Mutations in a minibinder against a DUF3168 domain-containing protein

The target was a DUF3168 domain-containing protein from Pseudomonadota.

Target sequence: MRAESILYALLGASPGLAALVGTRIYLDTRPEEDALPAVVYELIHEKQDDARIGEPETVTARLQVNCLAAMAEDAVAVREAVRLACHNRSGTIAGYTVIACLEESAGPDSYDHLVNIYAKPMDFILHYLRETS

Starting binder sequence: MEFVKETETPAGYRVFHFRLGEEEKLKVFLSPKGNLRVAYYKDGYRLMDKRYKSPEDLEKALRDVEALR

Predicted starting complex, target first:
């Protein structure tokens, strides 16, 4: 897990996000009945970019961060904190050389009537070197 | 629809991965408590992510996916 580790490091480094969700940053699934608000992140798709001989291999990955809360306005606040944590970041992150992490449009917002949770997603396109630095 | 693999999330969900077609995939999640979640992806986008009360709802979930294809 390369792209997931990079995104987790960005999310975990944000004081603004920590103020809203604490340590409730989950890969793929939130444990049932864990507290809200929370974020769940997932790798949607990744592609190893073609490289010329002697050049470093790069990866382009799409990740989604789903911002979960009991109230819609709380989910909006979490999503803005996620954006600030991840958008336009670069450098050495989780031991990888990250070229760019840029927000992208996600699928629609939703409300889960079974558990009464608002979900507001934001996608990121992550471009990074495959090898660790 | 072709079964690809079974994986597990850190939260203990079992995840069944299916390939539906070119650039189409389906993930079926079973929680430790028996809840069903189904996610459908097309062309690098997640088009559906929906929870259901029990694994017995899988056929309904697959009909929901088919309506989006």
């Amino acid at each position: 897990m390369r792209a997931e580790s990079i995104l987790y490091a960005l999310l975990g480094a944000s004081p603004g996000l920590a103020a809203l969700v604490g340590t409730r940053i989950y890969l793929d699934t939130r444990p049932e009945e864990d507290a809200l608000p929370a974020v769940v992140y997932e790798l949607i798709h990744e592609k190893q970019d073609d490289a010329r001989i002697g050049e470093p291999e790069t990866v382009t990955a799409r990740l989604q961060v789903n911002c979960l809360a009991a109230m819609a306005e709380d989910a909006v606040a979490v999503r803005e904190a996620v954006r600030l944590a991840c958008h336009n970041r670069s450098g050495t992150i989780a031991g990888y050389t990250v070229i760019a992490c840029l927000e992208e449009s996600a699928g629609p917002d939703s409300y889960d009537h079974l558990v009464n949770i608002y979900a507001k997603p934001m996608d990121f396109i992550l471009h990074y070197l495959r090898e660790t630095s | 629809m072709e079964f690809v693999k079974e994986t597990e999330t850190p939260a203990g969900y079992r995840v069944f991965h299916f390939r539906l077609g070119e650039e189409e995939k389906l993930k079926v999640f079973l929680s430790p408590k028996g809840n069903l979640r189904v996610a459908y992806y097309k062309d690098g986008y997640r088009l559906m992510d929906k929870r259901y009360k029990s694994p017995e709802d899988l056929e309904k979930a697959l009909r929901d996916v088919e309506a989006l294809r």

All structures and binding effects described here were predicted, and none was measured.

The first variant combined A11K and A67K, and the predicted outcome was a loss of binding relative to the starting design, the initial reference. The binder's loop residue A11 had rested against target P31, while A67, in the helix, had no lasting contact. The variant could not be placed reliably on the target, and the effects of the two lysines could not be separated.

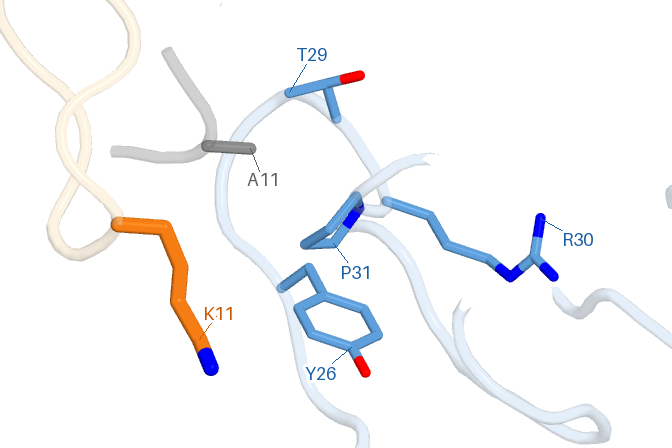
A11K near target T29, R30 and P31, with the old side chain in gray, the new one in orange and target residues in blue. In every panel, a dashed line is a polar contact in that particular model; the text counts only contacts that most of the models share.

The R46L variant was compared with the reference, and its predicted binding was worse. In the binder's fifth strand, R46 had formed a salt bridge with target E42 and a hydrogen bond with target Q64. A leucine side chain can form neither, which may explain why no dependable binding arrangement emerged.

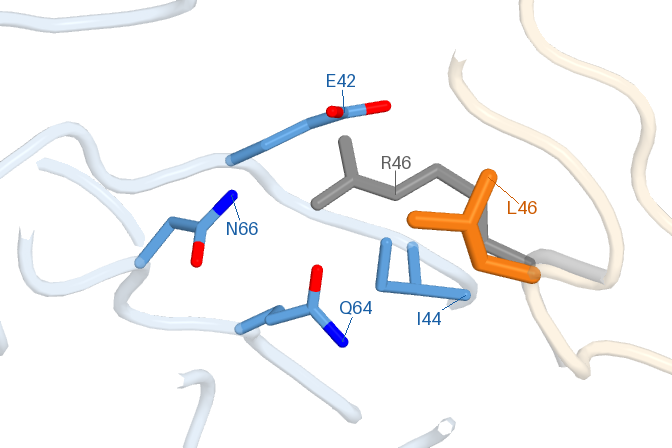
R46L laid onto the reference pose, with target E42, I44 and Q64.

T9H made the binder bind the target worse in the prediction. T9, in the first strand, had fitted against target D28 and T29 and hydrogen-bonded to the latter. The variant's placement was uncertain, but a histidine ring may be too bulky to reproduce threonine's close fit against this loop.

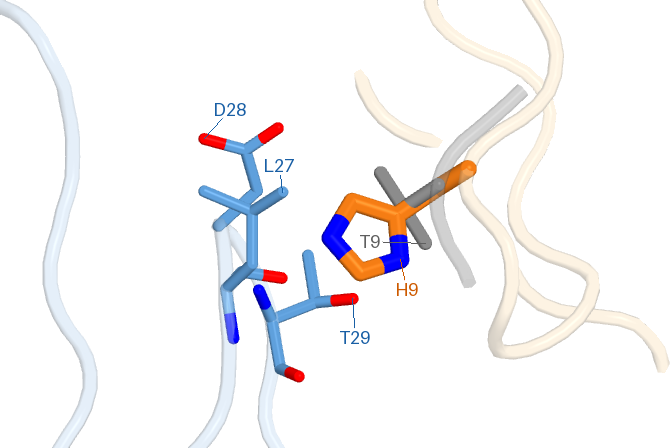
T9H laid onto the reference pose, with target L27, D28 and T29.

With N35R present, the binder's hold on the target was expected to tighten. This fourth-strand position traded a hydrogen bond to target E32 for a salt bridge with target D112 and contact with target L114, while binder T9 lost its packing against target T29. Arginine's length and positive charge plausibly let it reach the aspartate and lie along the nearby leucine. The variant became the reference.

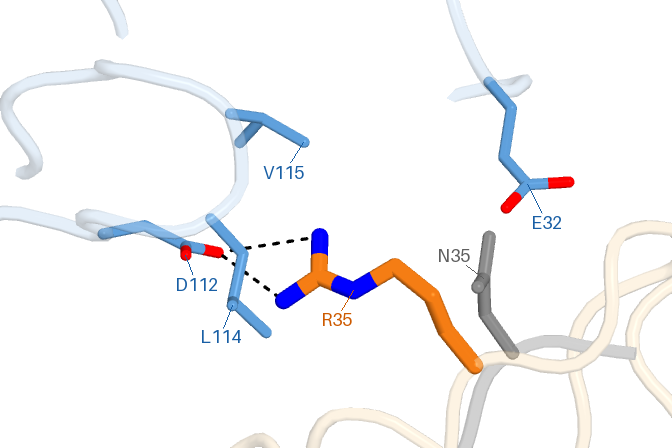
N35R with target E32, D112 and L114.

P32A left predicted affinity below that of the reference. The binder's loop proline had only grazed target E32, and alanine made no stable contact. The neighboring binder K33 also lost its backbone hydrogen bond to target E32, suggesting that proline's rigidity held the loop in a useful shape.

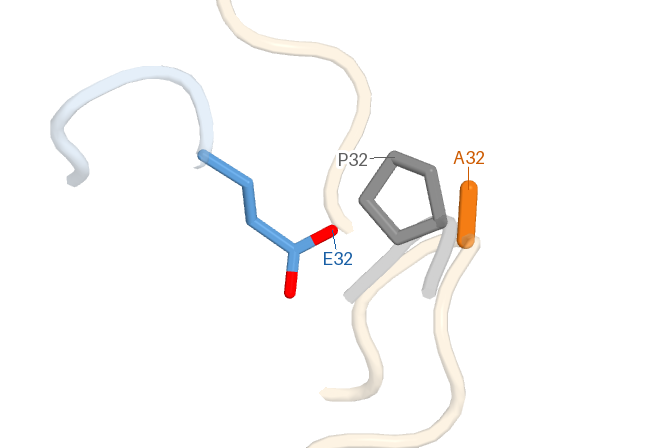
P32A beside target E32.

According to the model, A11K on its own probably lowered affinity. Alanine had sat against target P31, whereas the lysine variant had no well-defined bound position. A long, charged side chain seems poorly suited to this small nonpolar contact, which could also account for the earlier result with A67K.

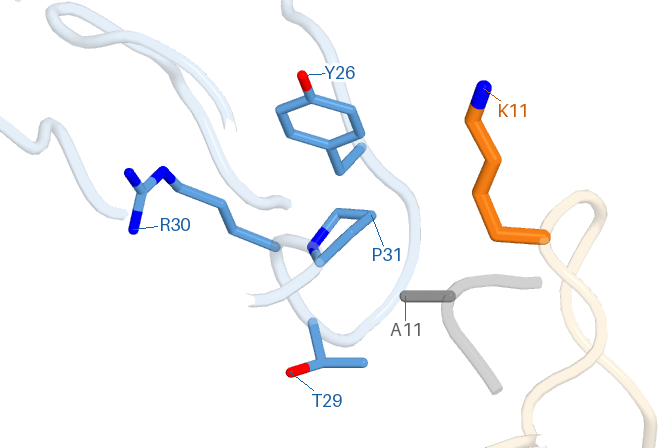
A11K with target Y26, T29, R30 and P31.

The predicted outcome of S31D with K33D was a large loss of binding. Binder S31, in the third strand, and K33, in the following loop, had both touched and hydrogen-bonded to target E32, and K33 had formed a salt bridge with target E33. No reliable complex was obtained. Repulsion between the new aspartates and the glutamates was a likely cause, although neither mutation was tried alone.

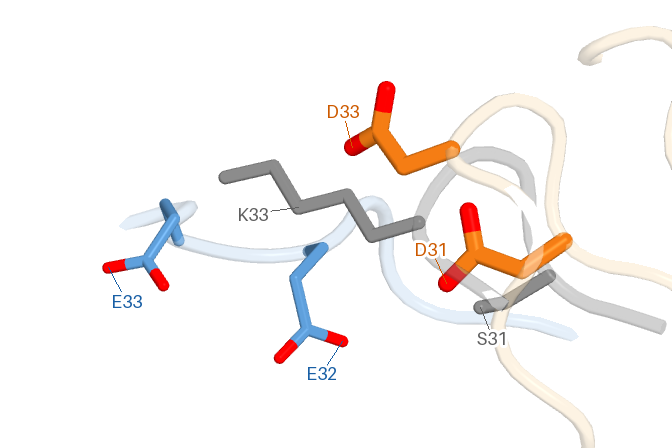
S31D and K33D with target E32 and E33.

Set against the reference, the P10V variant was judged about equivalent in predicted binding. The binder's loop proline had leaned on target L27. Valine did not keep that contact, and binder T9 stopped packing against target D28, so both contacts appeared dispensable here. The mutation was not carried forward.

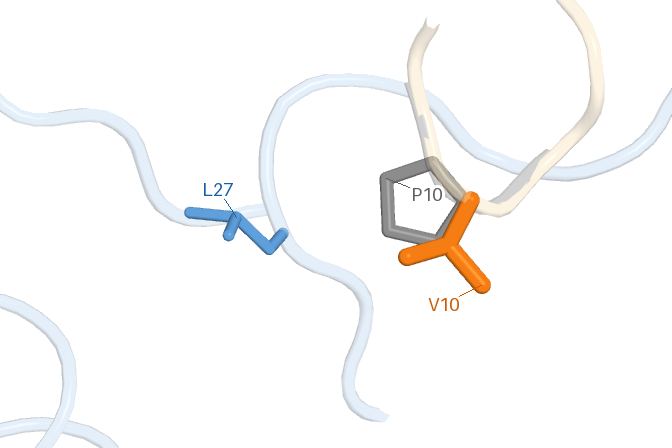
P10V beside target L27.

R35I weakened the modelled binding. Isoleucine gave up arginine's salt bridge with target D112 and only brushed target L114 and E32. Together with the asparagine comparison, this suggested that reach and positive charge served the position better than a shorter neutral side chain, whether polar or hydrophobic.

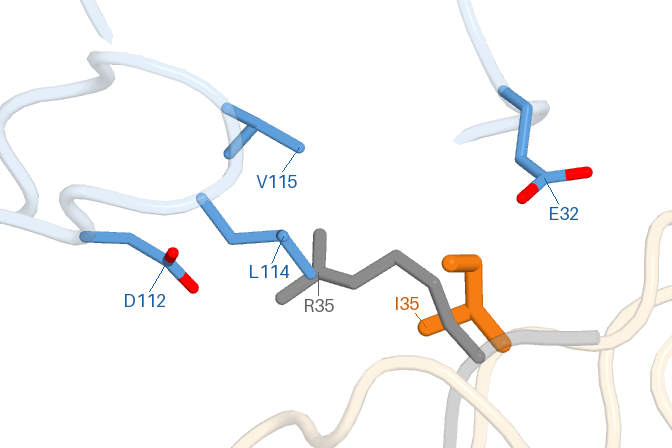
R35I with target E32, D112 and L114.

With T9Y and Y41H together, the binder's hold was predicted to loosen greatly. Binder T9 had contacted target D28 and hydrogen-bonded to target T29, while binder Y41, in the fourth strand, had hydrogen-bonded to target E42. The variant could not be positioned with confidence. Tyrosine may have crowded the target loop and histidine may have fallen short of the glutamate, but their shares of the loss were unresolved.

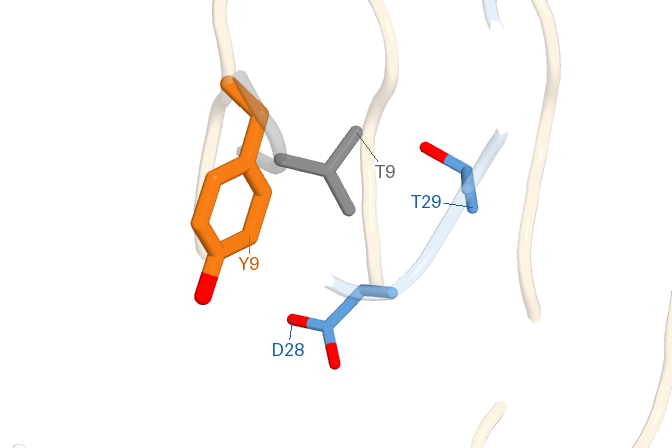
T9Y laid onto the reference pose, with target D28 and T29.

For R46Y, computed affinity was diminished versus the reference. Arginine had linked target E42 and Q64 while lying against target I44, and the tyrosine variant gave no trustworthy pose. As with leucine, the likely problem was the loss of a flexible polar side chain able to serve both partners, something a hydroxyl on a rigid ring may not manage.

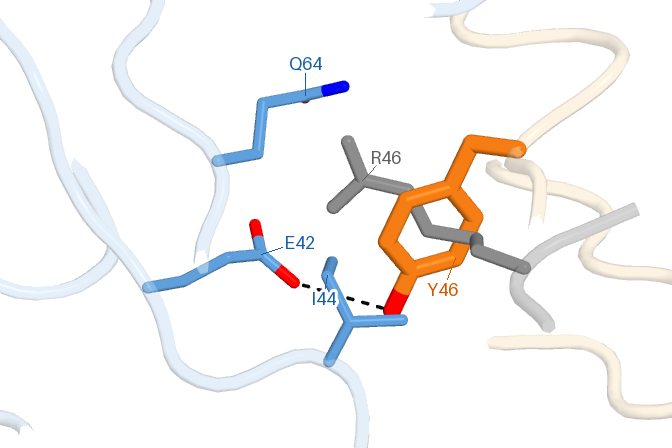
R46Y with target E42, I44 and Q64.

The model indicated that A39R probably boosted affinity by a large margin. Alanine, in the fourth strand, had made no persistent contact. Arginine hydrogen-bonded to the backbone of target D28 and lay against target E42, forming a salt bridge with it. Binder R37 gave up its own bonds to those same partners, and binder R51 gained contact with target V115. Position 39 may therefore offer a better approach to this acidic site than position 37. The variant, carrying N35R and A39R, became the reference.

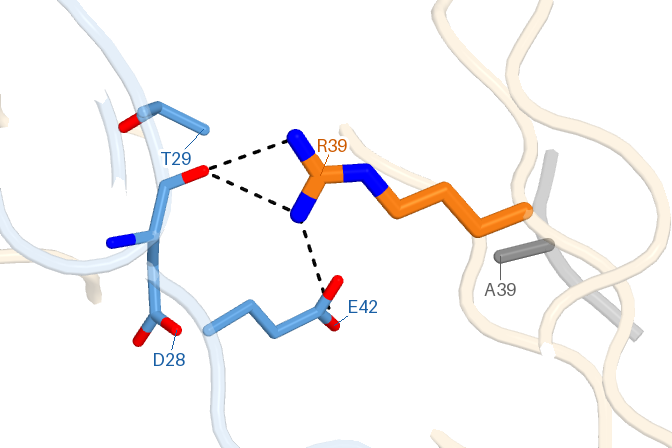
A39R with target D28, T29 and E42.

The outcome of F29Y with R51Y was no real change in predicted binding. In the binder's third strand, Y29 kept phenylalanine's contact with target T29 and added a hydrogen bond to target D28. In the fifth, Y51 replaced the salt bridge to target D112 with a backbone hydrogen bond and extended its packing to target L114. Among other shifts, binder R39 gained a salt bridge with target D28, and binder Y13 lost its hydrogen bond to the backbone of target R30. Gains and losses may have cancelled, and neither mutation was kept.

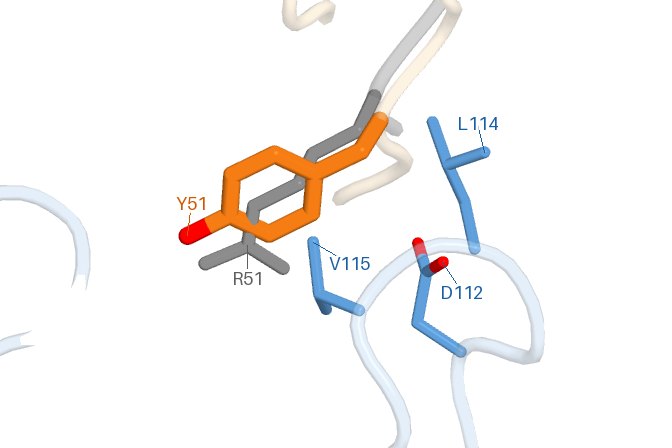
R51Y with target D112, L114 and V115.

The variant pairing R39A with M48Y was judged far worse than the reference in predicted binding. Returning to alanine removed the bonds to target D28 and E42, while neither methionine nor tyrosine at binder position 48, in the fifth strand, engaged the target consistently. The earlier result for A39R alone pointed to the missing arginine, though a contribution from M48Y could not be excluded.

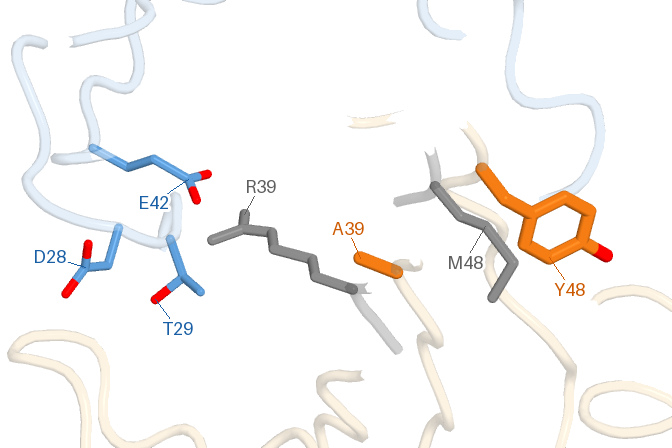
R39A and M48Y with target D28, T29 and E42.

P10W made the design a poorer binder in the model. Tryptophan lost proline's contact with target L27 and found no stable replacement. Valine had lost that contact without a penalty, so the contacts did not explain this result.

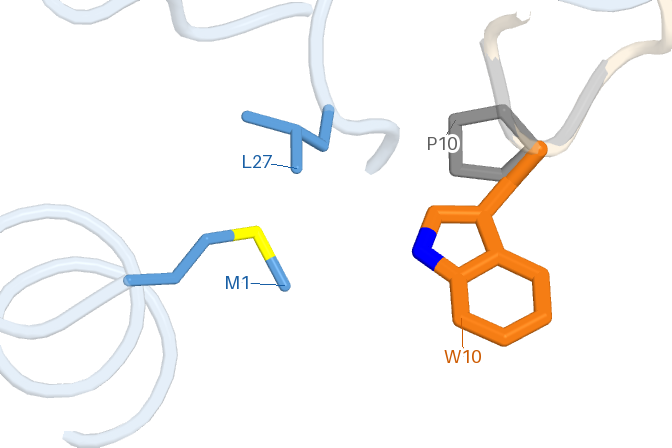
P10W with target M1 and L27.

With Y52V in place, the binder's grip was expected to loosen. The fifth-strand tyrosine had only skimmed target L114, and valine had no regular partner. The adjacent binder R51, however, lost its packing against target D112 and V115, so the aromatic ring may have helped position this end of the strand.

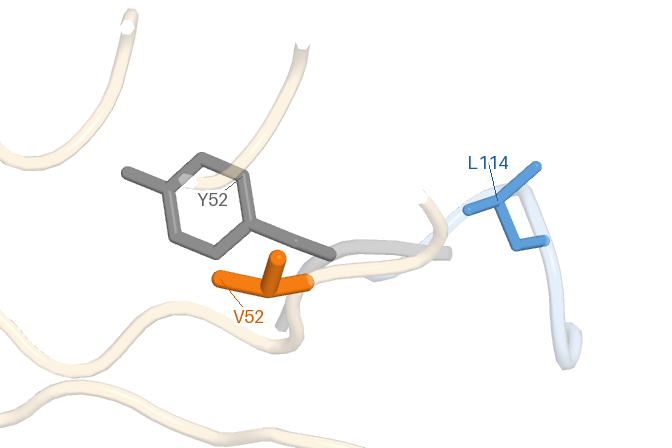
Y52V beside target L114.

For R46Q with R51L, predicted affinity improved over the reference. Binder Q46 hydrogen-bonded to target E42 and Q64 and stayed against target I44, keeping arginine's partners without its charge. Binder L51 gave up the salt bridge to target D112 and settled against target L114 and V115, a natural match for a hydrophobic side chain. Binder R37 now paired with target D112, while binder K53 lost contact with target L114. Neither mutation could be credited separately, and both entered the reference.

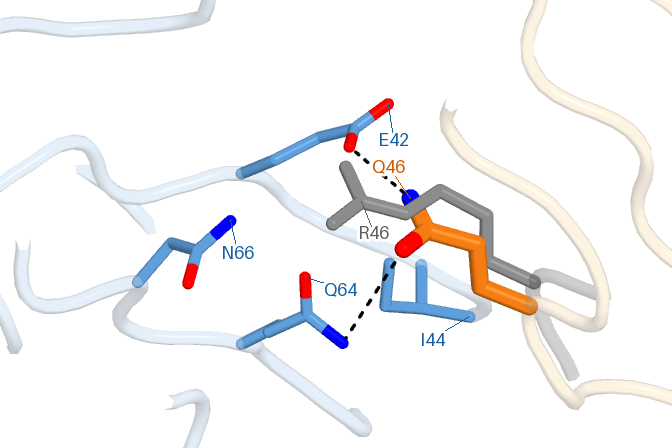
R46Q with target E42, I44 and Q64.

By the model's estimate, K25M with G44V probably left affinity about unchanged. Methionine, in the binder's third strand, lost lysine's hydrogen bond to the backbone of target I44. In a binder loop, valine turned glycine's glancing contacts into packing against target H45 and R62, with a backbone hydrogen bond to the latter. Binder R39 and Q46 lost packing against target E42 and I44, respectively. These changes may have offset one another, and the pair was not retained.

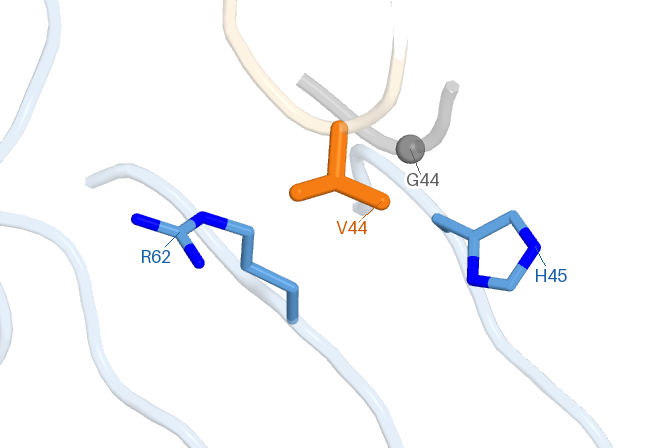
G44V with target H45 and R62.

The predicted outcome of P10Y was no real change in binding. Tyrosine preserved proline's contact with target L27, and binder A11 gained one with target T29. An aromatic ring could apparently fit here, but it brought no clear benefit, and the reference stayed as it was.

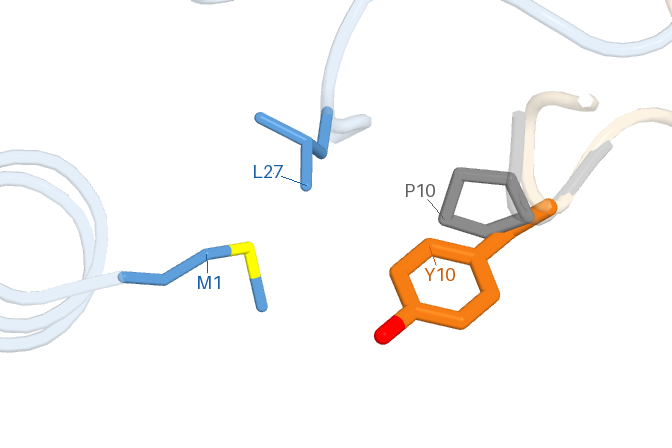
P10Y with target M1 and L27.

The best design overall carried N35R, A39R, R46Q and R51L. Its predicted binding was far better than that of the start, and its interface was modelled with confidence.

Final binder sequence: MEFVKETETPAGYRVFHFRLGEEEKLKVFLSPKGRLRVRYYKDGYQLMDKLYKSPEDLEKALRDVEALR

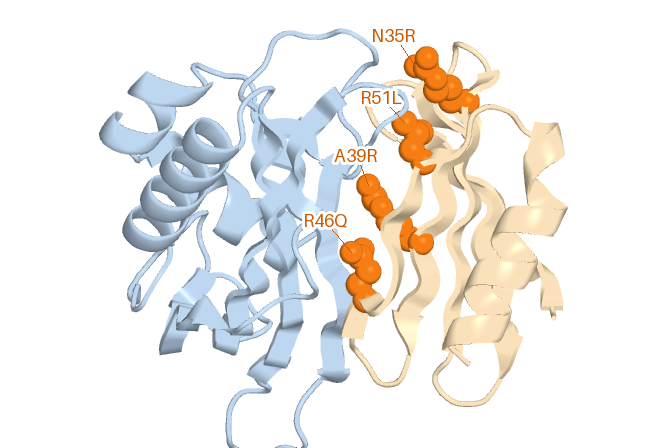
The whole final complex, with the target in pale blue, the binder in pale orange and the side chains that differ from the start as orange spheres.

Overall, the predictions favored a binder that met the target's acidic residues with well-placed basic and polar side chains. The clearest preference was for arginine at binder position 39, spanning target E42 and the backbone of target D28, with binder K27 and Y41 also engaging that glutamate. Position 46 suited a flexible hydrogen-bond donor, arginine or glutamine, reaching both target E42 and Q64. Around target D112, L114 and V115, the favored arrangement combined binder R37 with L51, although the leucine was only assessed alongside Q46. Arginine was also preferred at binder position 35, though it had no steady contact in the final complex.

Along the target loop from D28 to E33, the predictions favored keeping the binder's small T9 and A11, the polar S31 and basic K33, and the rigid P32 between them. Binder Y52 likewise appeared worth keeping despite little direct contact, and position 10 accepted proline, valine or tyrosine. The changes they disfavored in the binder were acidic residues facing target E32 and E33, larger side chains at positions 9 and 11, tryptophan at 10, leucine or tyrosine at 46, and loss of the arginine at 35 or 39.